User: The target is Tetratricopeptide repeat protein 1, from Neoptera.

Target sequence: MINRKKSAIDDCSKAIELNKLYVKVYLRRAKLYEDTEKLDESLEDYKKILEMDPANKEAREAQIRLPPKIAERNEKMKNEMLGKLKDLGNMFLKPFGLSTQNFEMNQDPNSGGYSINFKQNPNEPSL

Starting binder: SKKKIKKKVKKAEKKVKELKKKIDKLIEHMSKSGGGPSKKDIKELLRLMLIYGINEEILELMKKLAEKEEPSKKDEYEAKILFDILISLVN

Folding the sequences together gives this model.
Amino acid sequence: MINRKKSAIDDCSKAIELNKLYVKVYLRRAKLYEDTEKLDESLEDYKKILEMDPANKEAREAQIRLPPKIAERNEKMKNEMLGKLKDLGNMFLKPFGLSTQNFEMNQDPNSGGYSINFKQNPNEPSL
Amino acid sequence: SKKKIKKKVKKAEKKVKELKKKIDKLIEHMSKSGGGPSKKDIKELLRLMLIYGINEEILELMKKLAEKEEPSKKDEYEAKILFDILISLVN
Repeated sequence: MINRKKSAIDDCSKAIELNKLYVKVYLRRAKLYEDTEKLDESLEDYKKILEMDPANKEAREAQIRLPPKIAERNEKMKNEMLGKLKDLGNMFLKPFGLSTQNFEMNQDPNSGGYSINFKQNPNEPSL
Repeated sequence: SKKKIKKKVKKAEKKVKELKKKIDKLIEHMSKSGGGPSKKDIKELLRLMLIYGINEEILELMKKLAEKEEPSKKDEYEAKILFDILISLVN
């Protein structure tokens, strides 16, 4: 199933190379991209469709549907990365009787940057 | 260019090795402490270990991108997350 969709995507890409204004081929590739979790590529193809056919209903609906899916994927990726780092920290701290609960990690809502602070007693207020 | 990319990967590999050496030295120092590891040493160990882990992830992403002609949007977002975390850890 996935190999057939990958081959179909390649065929669509070749057809687009020959005729860059071929709306129906962009539509097919956009659907195949979404079906294979290539959400960014799908959204880009739907944006191309809107350049050629601004009234295209399916492309308009995708502009509403896909951005939240991409944001959810991105948030999941961030949380998985932070989880990997937390697990690594716990592995090194365990022999010393500590865990990442002795540390606070916060994201600055203005800059998007992270801060990490040590608390030897996690129940003790920092203020 | 391929030479530029290979040079960046080698620089990242050297950084990872340097971080490992710093971690090993700190662990040796903490093992020699008579009253057990200090609060300062534990915090520094965690900080260095997290910097090491994020640099390992950056190196793996750089190796992956060296095999591609162009990064995907997903690759770009992964890089953004990794560098945002790294900057926070080194400040």

Model: All structures and binding effects here are model predictions, so experiments might show something different.

User: With the starting binder as the template, the first candidate has L to D at position 46, E to R at 57 and K to E at 73. L46 touches target L93 and F103, E57 grazes target K84, and K73 meets target D40. Should I expect these edits to boost binding?

Model: No, expect a steep decline, with no reliably predicted bound arrangement. Putting negative charges against a hydrophobic patch and beside acidic target D40 could both be costly, but the edits' effects cannot be separated.

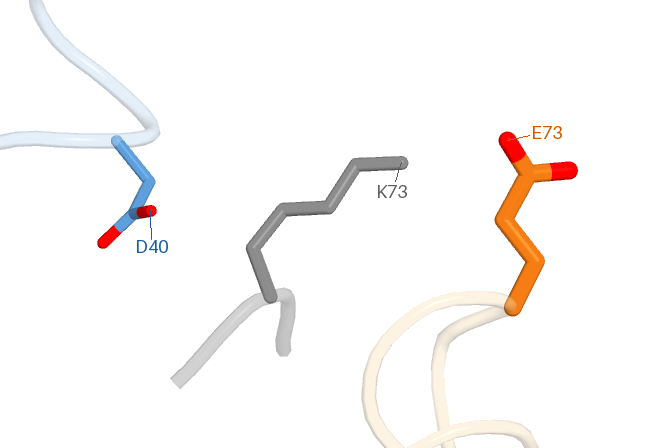
K to E at position 73 near target D40, with the candidate laid onto the template's pose, the old side chain gray, the new one orange and the target blue. Only one of the repeated predictions is pictured each time, with dashes for its possible hydrogen bonds; some don't hold up in repeat predictions, and the text doesn't count them.

User: Take E to Y at position 57, where the glutamate only brushes target K84. Does this candidate bind more tightly than the template?

Model: Yes, more tightly in the prediction, and it becomes the template. Y57 lies against target L85 and L88, probably covering hydrophobic surface that glutamate suits poorly. The binder shifts, bringing its L46 to target F92 and F96, while its M30 and P37 leave F96.

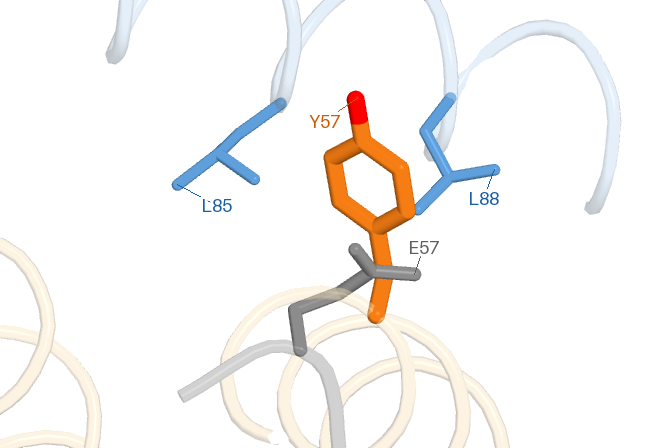
E to Y at position 57 beside target L85 and L88, with the old binder laid onto the new pose.

User: Binder E78 rests against target M77. Could E to L at position 78 give a tighter hold?

Model: No, a much looser hold is predicted, and no dependable pose emerges. Leucine looks a natural partner for methionine, so the old contact does not explain this. Perhaps the position needs a polar tip that can face water.

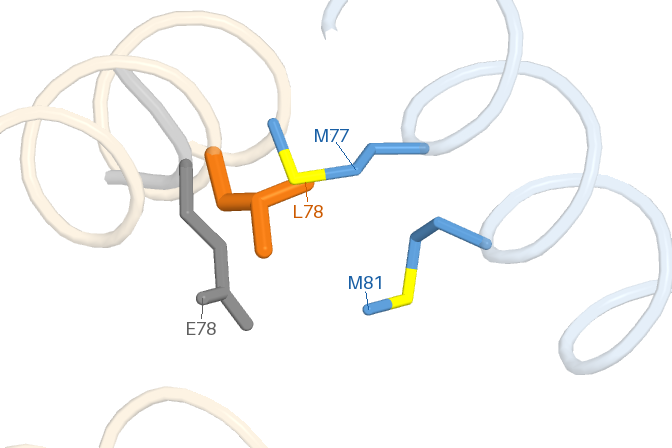
E to L at position 78, with target M77 and M81.

User: Next come L to I at position 46, I to L at 58 and Y to W at 77. L46 touches target F92, L93 and F96, I58 touches target L85, and Y77 target N74. Does this candidate show enhanced affinity over the template?

Model: Yes, predicted affinity is enhanced, and all three edits carry forward. I46 meets target F96 and L127, L58 spans target M81 and L85, and W77 stays on target N74. The reshaped side chains may fit better, though no single edit can take the credit.

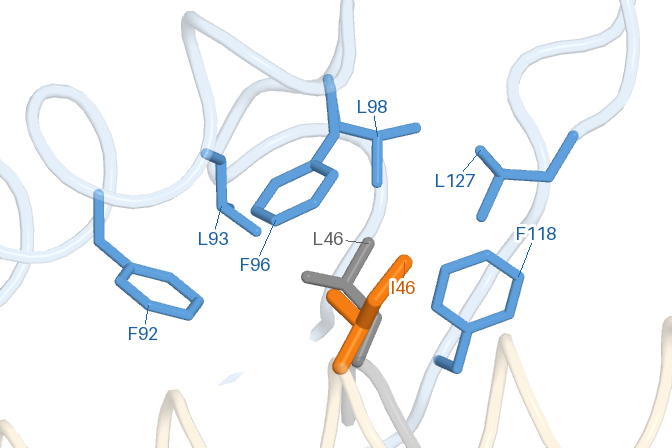
L to I at position 46, with target F92, L93, F96 and L127 among the residues shown.

User: Binder I54 contacts target L85, and binder L82 contacts target M81. Rate I to Q at position 54 with L to A at 82: helps, hurts, or neutral?

Model: Helps, by prediction, making this the template. Q54 still touches target L85 and adds a hydrogen bond to its backbone, while A82 retains target M81. Binder R47 also gains a hydrogen bond to the backbone of target I116. Glutamine's ability to both pack and bond may matter, but so may the smaller residue at 82.

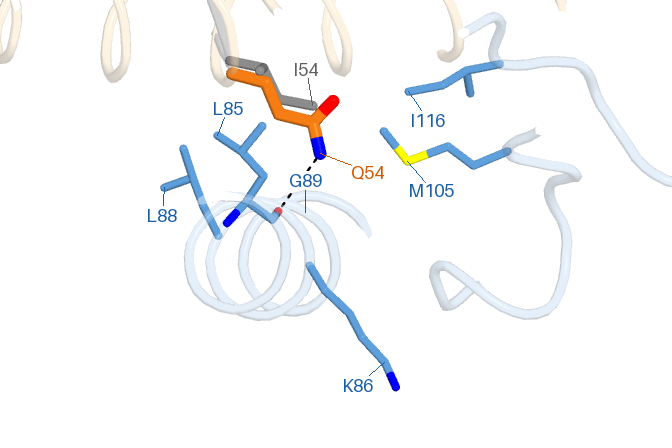
I to Q at position 54, with target L85, K86, L88 and G89 nearby.

User: Besides that backbone bond, binder R47 leans on target F103. Should I expect R to K at position 47 to boost binding?

Model: No, expect essentially no change, so the template keeps arginine. K47 preserves the contact with target F103 but drops the bond to I116, suggesting that this bond contributes little.

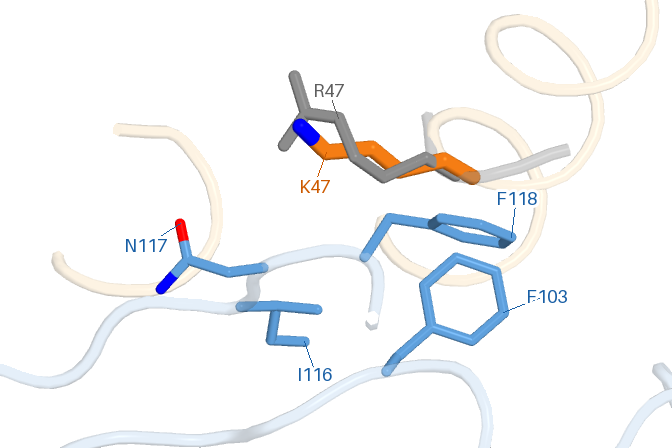
R to K at position 47, with target F103, I116, N117 and F118.

User: Binder I46 now sits against target F96 and L98. With I to L at position 46, does the candidate bind more tightly than the template?

Model: No, about as tightly in the model, and I46 stays. Leucine touches target F92 and F96, so this greasy patch seems to accept either shape. That hints that the earlier gain owes more to the edits at 58 or 77.

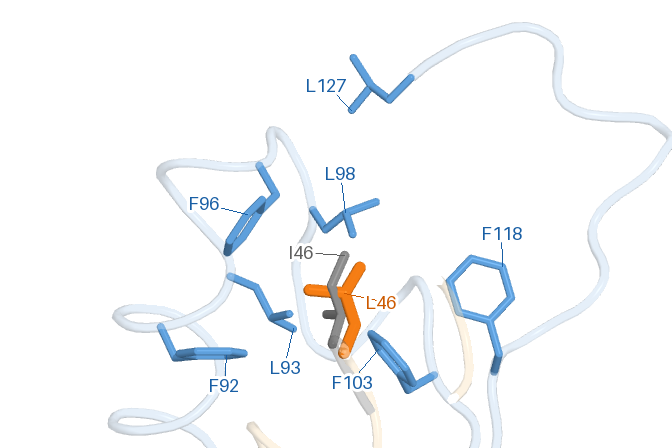
I to L at position 46, amid target residues including F92, F96 and L98.

User: Consider I to V at position 46 with S to K at 88. I46 touches target F96 and L98, while S88 touches target G113 and Y114 and hydrogen-bonds to the Y114 backbone. Could these edits tighten the hold?

Model: No, the predicted hold stays similar, and neither is kept. V46 meets target F118 instead. K88 lies along target G112, G113 and Y114, bonding to Y114 backbone to backbone. Such a bond needs no particular side chain, which may explain the tolerance.

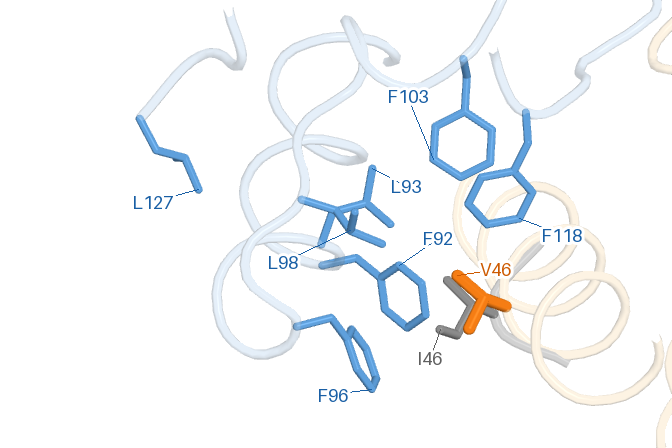
I to V at position 46, with target F96, L98, F118 and their neighbours.

User: Now K to Q at position 43, Q to I at 54 and W to F at 77. K43 touches target F118 and L127, Q54 bonds to the backbone of target L85, and W77 touches target N74 and hydrogen-bonds to D40. Is affinity enhanced over the template?

Model: No, computed affinity is diminished. Q43 bonds to target Q120, I54 still touches target L85, and F77 meets target N74 and M77. However, the hydrogen bonds to target L85, D40 and I116 disappear. Removing the donors at 54 and 77 is a plausible cost, though neither edit is isolated.

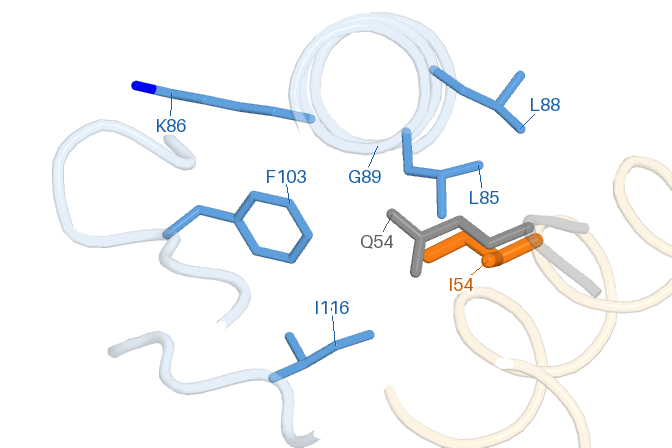
Q to I at position 54, shown with target L85, K86, L88 and G89.

User: Binder K73 lies against target D40. How does K to N at position 73 rate: helps, hurts, or neutral?

Model: It hurts badly in the prediction. N73 still reaches target D40, while binder I81 loses target M77. Contact alone is apparently insufficient: the long, positive lysine probably complements this acidic spot as a short, neutral amide cannot.

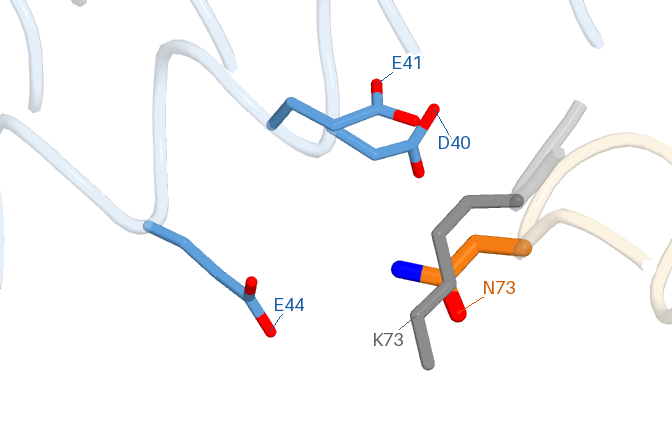
K to N at position 73, with target D40, E41 and E44.

User: Binder M49 touches target F92, and binder I85 touches target L82 and Y114. Should I expect M to V at position 49 with I to W at 85 to boost binding?

Model: No, expect a large decline. V49 keeps target F92, and W85 adds target K78, M81 and L85. Yet binder R47 loses target F103 and I116, and binder L61 loses target M81. The bulky ring may wedge the binder's second helix away, although valine could share the blame.

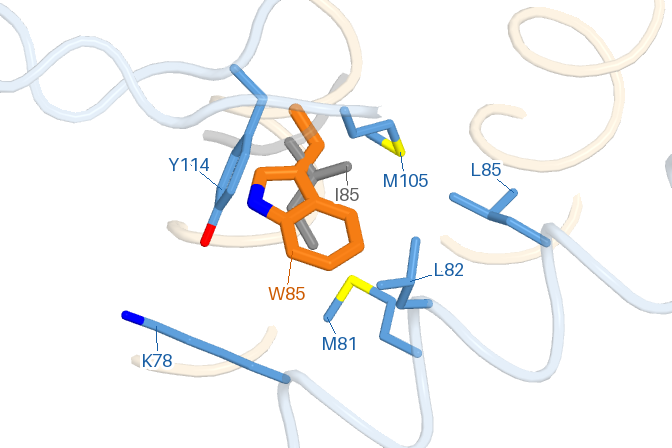
I to W at position 85, with target K78, M81, L82, L85 and Y114.

User: Try L to R at position 50 with I to L at 81. L50 nestles among target G89, F92, L93 and F103, and I81 among target N74, M77, K78 and M81. Does this candidate bind more tightly than the template?

Model: No, less tightly, as modelled. The pose moves, R50 finds no stable partner, and binder L81 retains only target K78 and M81. A charge is probably unwelcome in the hydrophobic site around position 50, and the reduced packing at 81 may add to the loss.

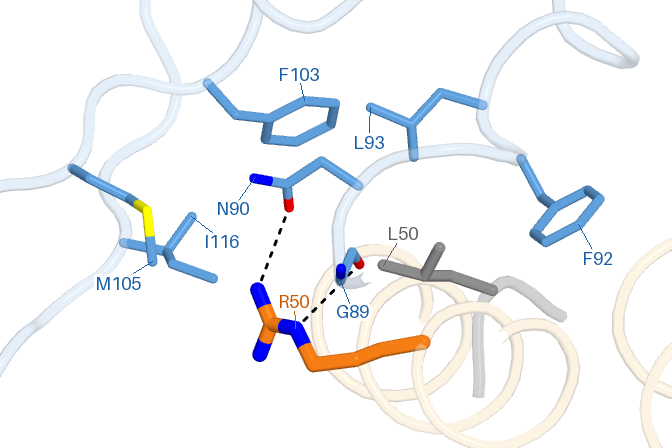
L to R at position 50, with target G89, F92, L93, F103 and nearby residues.

User: Binder L61 touches target M81. Could L to I at position 61 give a tighter hold?

Model: No, the computed hold is far looser. I61 makes no lasting target contact, and the binder repositions, taking its I46 off target F96 and L98 and its R47 off target F103. Isoleucine branches closer to the backbone, which may disturb helix packing despite its similar chemistry.

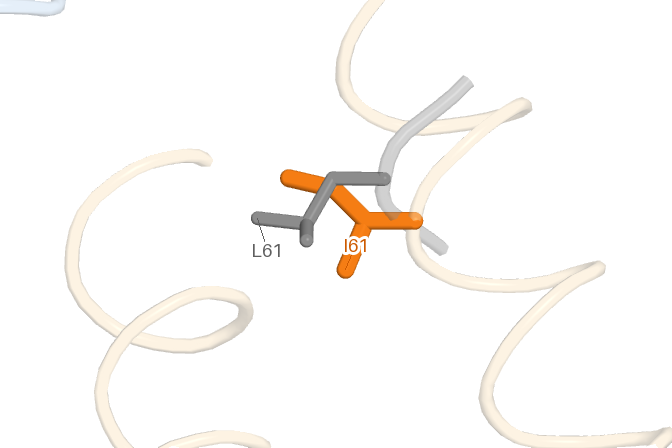
L to I at position 61, with the old binder laid onto the new pose and no target residue close enough to draw.

User: Another candidate has L to N at position 58 and W to F at 77. L58 covers target M81 and L85, while W77 meets target N74 and bonds to D40. Does it show enhanced affinity?

Model: No, predicted affinity is greatly diminished. In a shifted pose, N58 has no consistent partner, and F77 touches target N74 and M77 without bonding to D40. Asparagine likely suits the oily surface poorly, and phenylalanine lacks tryptophan's ring NH. Either or both could be responsible.

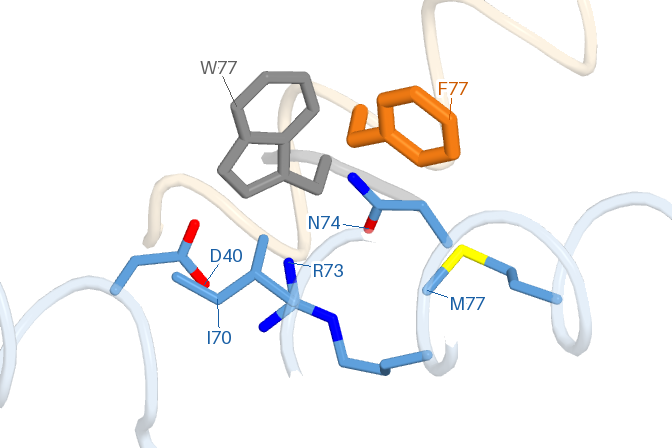
W to F at position 77, with target D40, I70, R73, N74 and M77.

User: Binder K43 lies against target F118 and L127. Rate K to I at position 43: helps, hurts, or neutral?

Model: Helps, according to the model, and the edit joins the template. I43 sits against target F103 and F118. Binder I46 also reaches F103, and binder R47 and I51 settle against target I116. A compact hydrophobic side chain probably suits these aromatic strand residues better than a charged one.

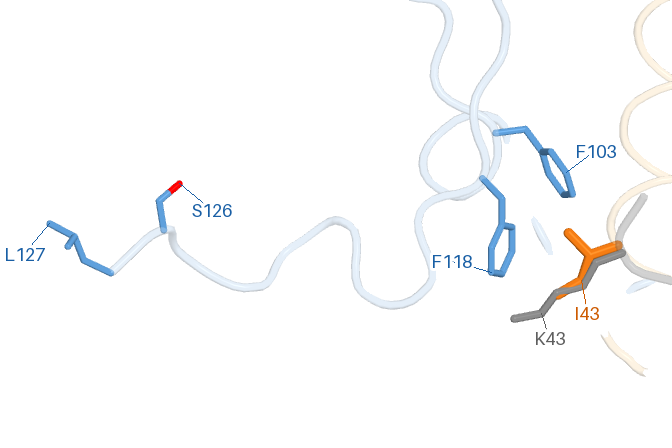
K to I at position 43, with target F103, F118, S126 and L127.

User: Binder M49 contacts target F92, and binder E78 contacts target M77. Should I expect a boost from M to K at position 49 with E to K at 78?

Model: No, expect much the same binding, so the template stands. K49 keeps target F92, and binder K78 touches target M77 and M81. Lysine's carbon chain can presumably pack while its tip stays in water. Negative charge at 78 therefore appears unnecessary, at least in this pairing.

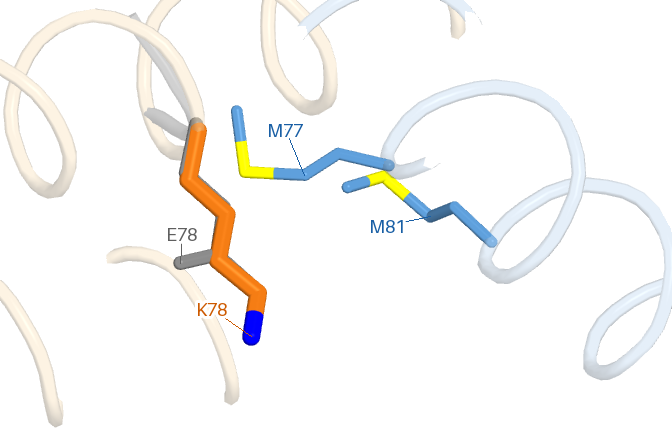
E to K at position 78, beside target M77 and M81.

User: What about L to F at position 58 with E to I at 78? L58 touches target M81 and L85, and E78 touches target M77. Does this candidate bind more tightly than the template?

Model: No, it is predicted to bind far less tightly. F58 keeps the same partners and I78 adds target M81, but binder I46, Y57 and L61 lose target F103, L85 and M81, respectively. The ring may crowd its neighbours, and isoleucine may repeat leucine's trouble at 78. Their shares remain unclear.

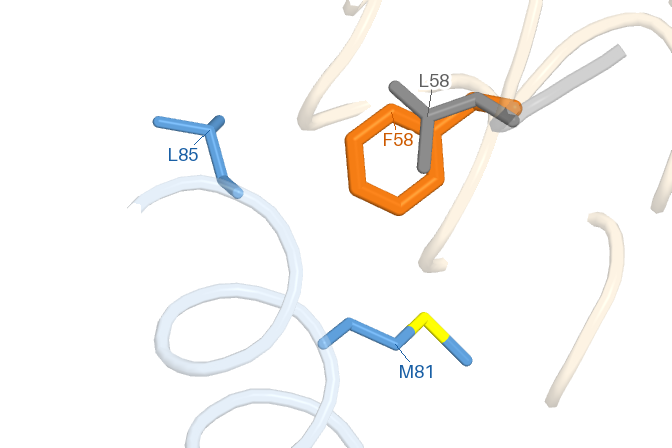
L to F at position 58, with target M81 and L85.

User: Which design comes out best overall?

Model: The current template does, with a confidently modelled interface and far better predicted binding than the start. It carries K to I at position 43, L to I at 46, I to Q at 54, E to Y at 57, I to L at 58, Y to W at 77 and L to A at 82.

Final binder: SKKKIKKKVKKAEKKVKELKKKIDKLIEHMSKSGGGPSKKDIIELIRLMLIYGQNEYLLELMKKLAEKEEPSKKDEWEAKIAFDILISLVN

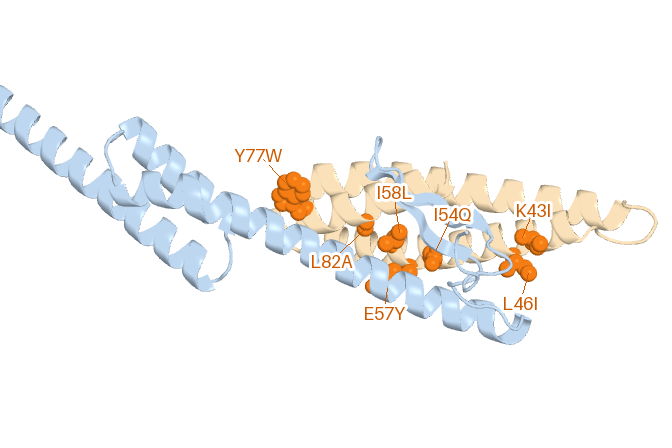
The whole final complex, with the target pale blue, the binder pale orange and side chains that differ from the start as orange spheres.

User: What does this target want from a binder?

Model: The predictions favor well-fitted hydrophobic side chains along the binder's second helix. I43, I46 and L50 cover the aromatic patch of target F92, F96, F103 and F118, while Y57, L58 and L61 cover target M81, L85 and L88. Binder Q54 adds a hydrogen bond to the target backbone.

On the third helix, they favor positive K73 near target D40 and E41, and probably a hydrogen-bonding ring such as W77. Binder I81, I85 and L89 continue the packing from target M77 and M81 across to Y114 and I116. Position 78 seems to prefer a long, charged residue of either sign. Positions 46, 47, 49 and 88 allow some variation.

Single edits argue against losing the lysine at 73, isoleucine at 61 and leucine at 78. Combined edits warn, less certainly, against charge at 46 or 50, a small polar residue at 58, and bulky rings at 58 or 85. Extra local contact is not favored when the rest of the interface pulls away.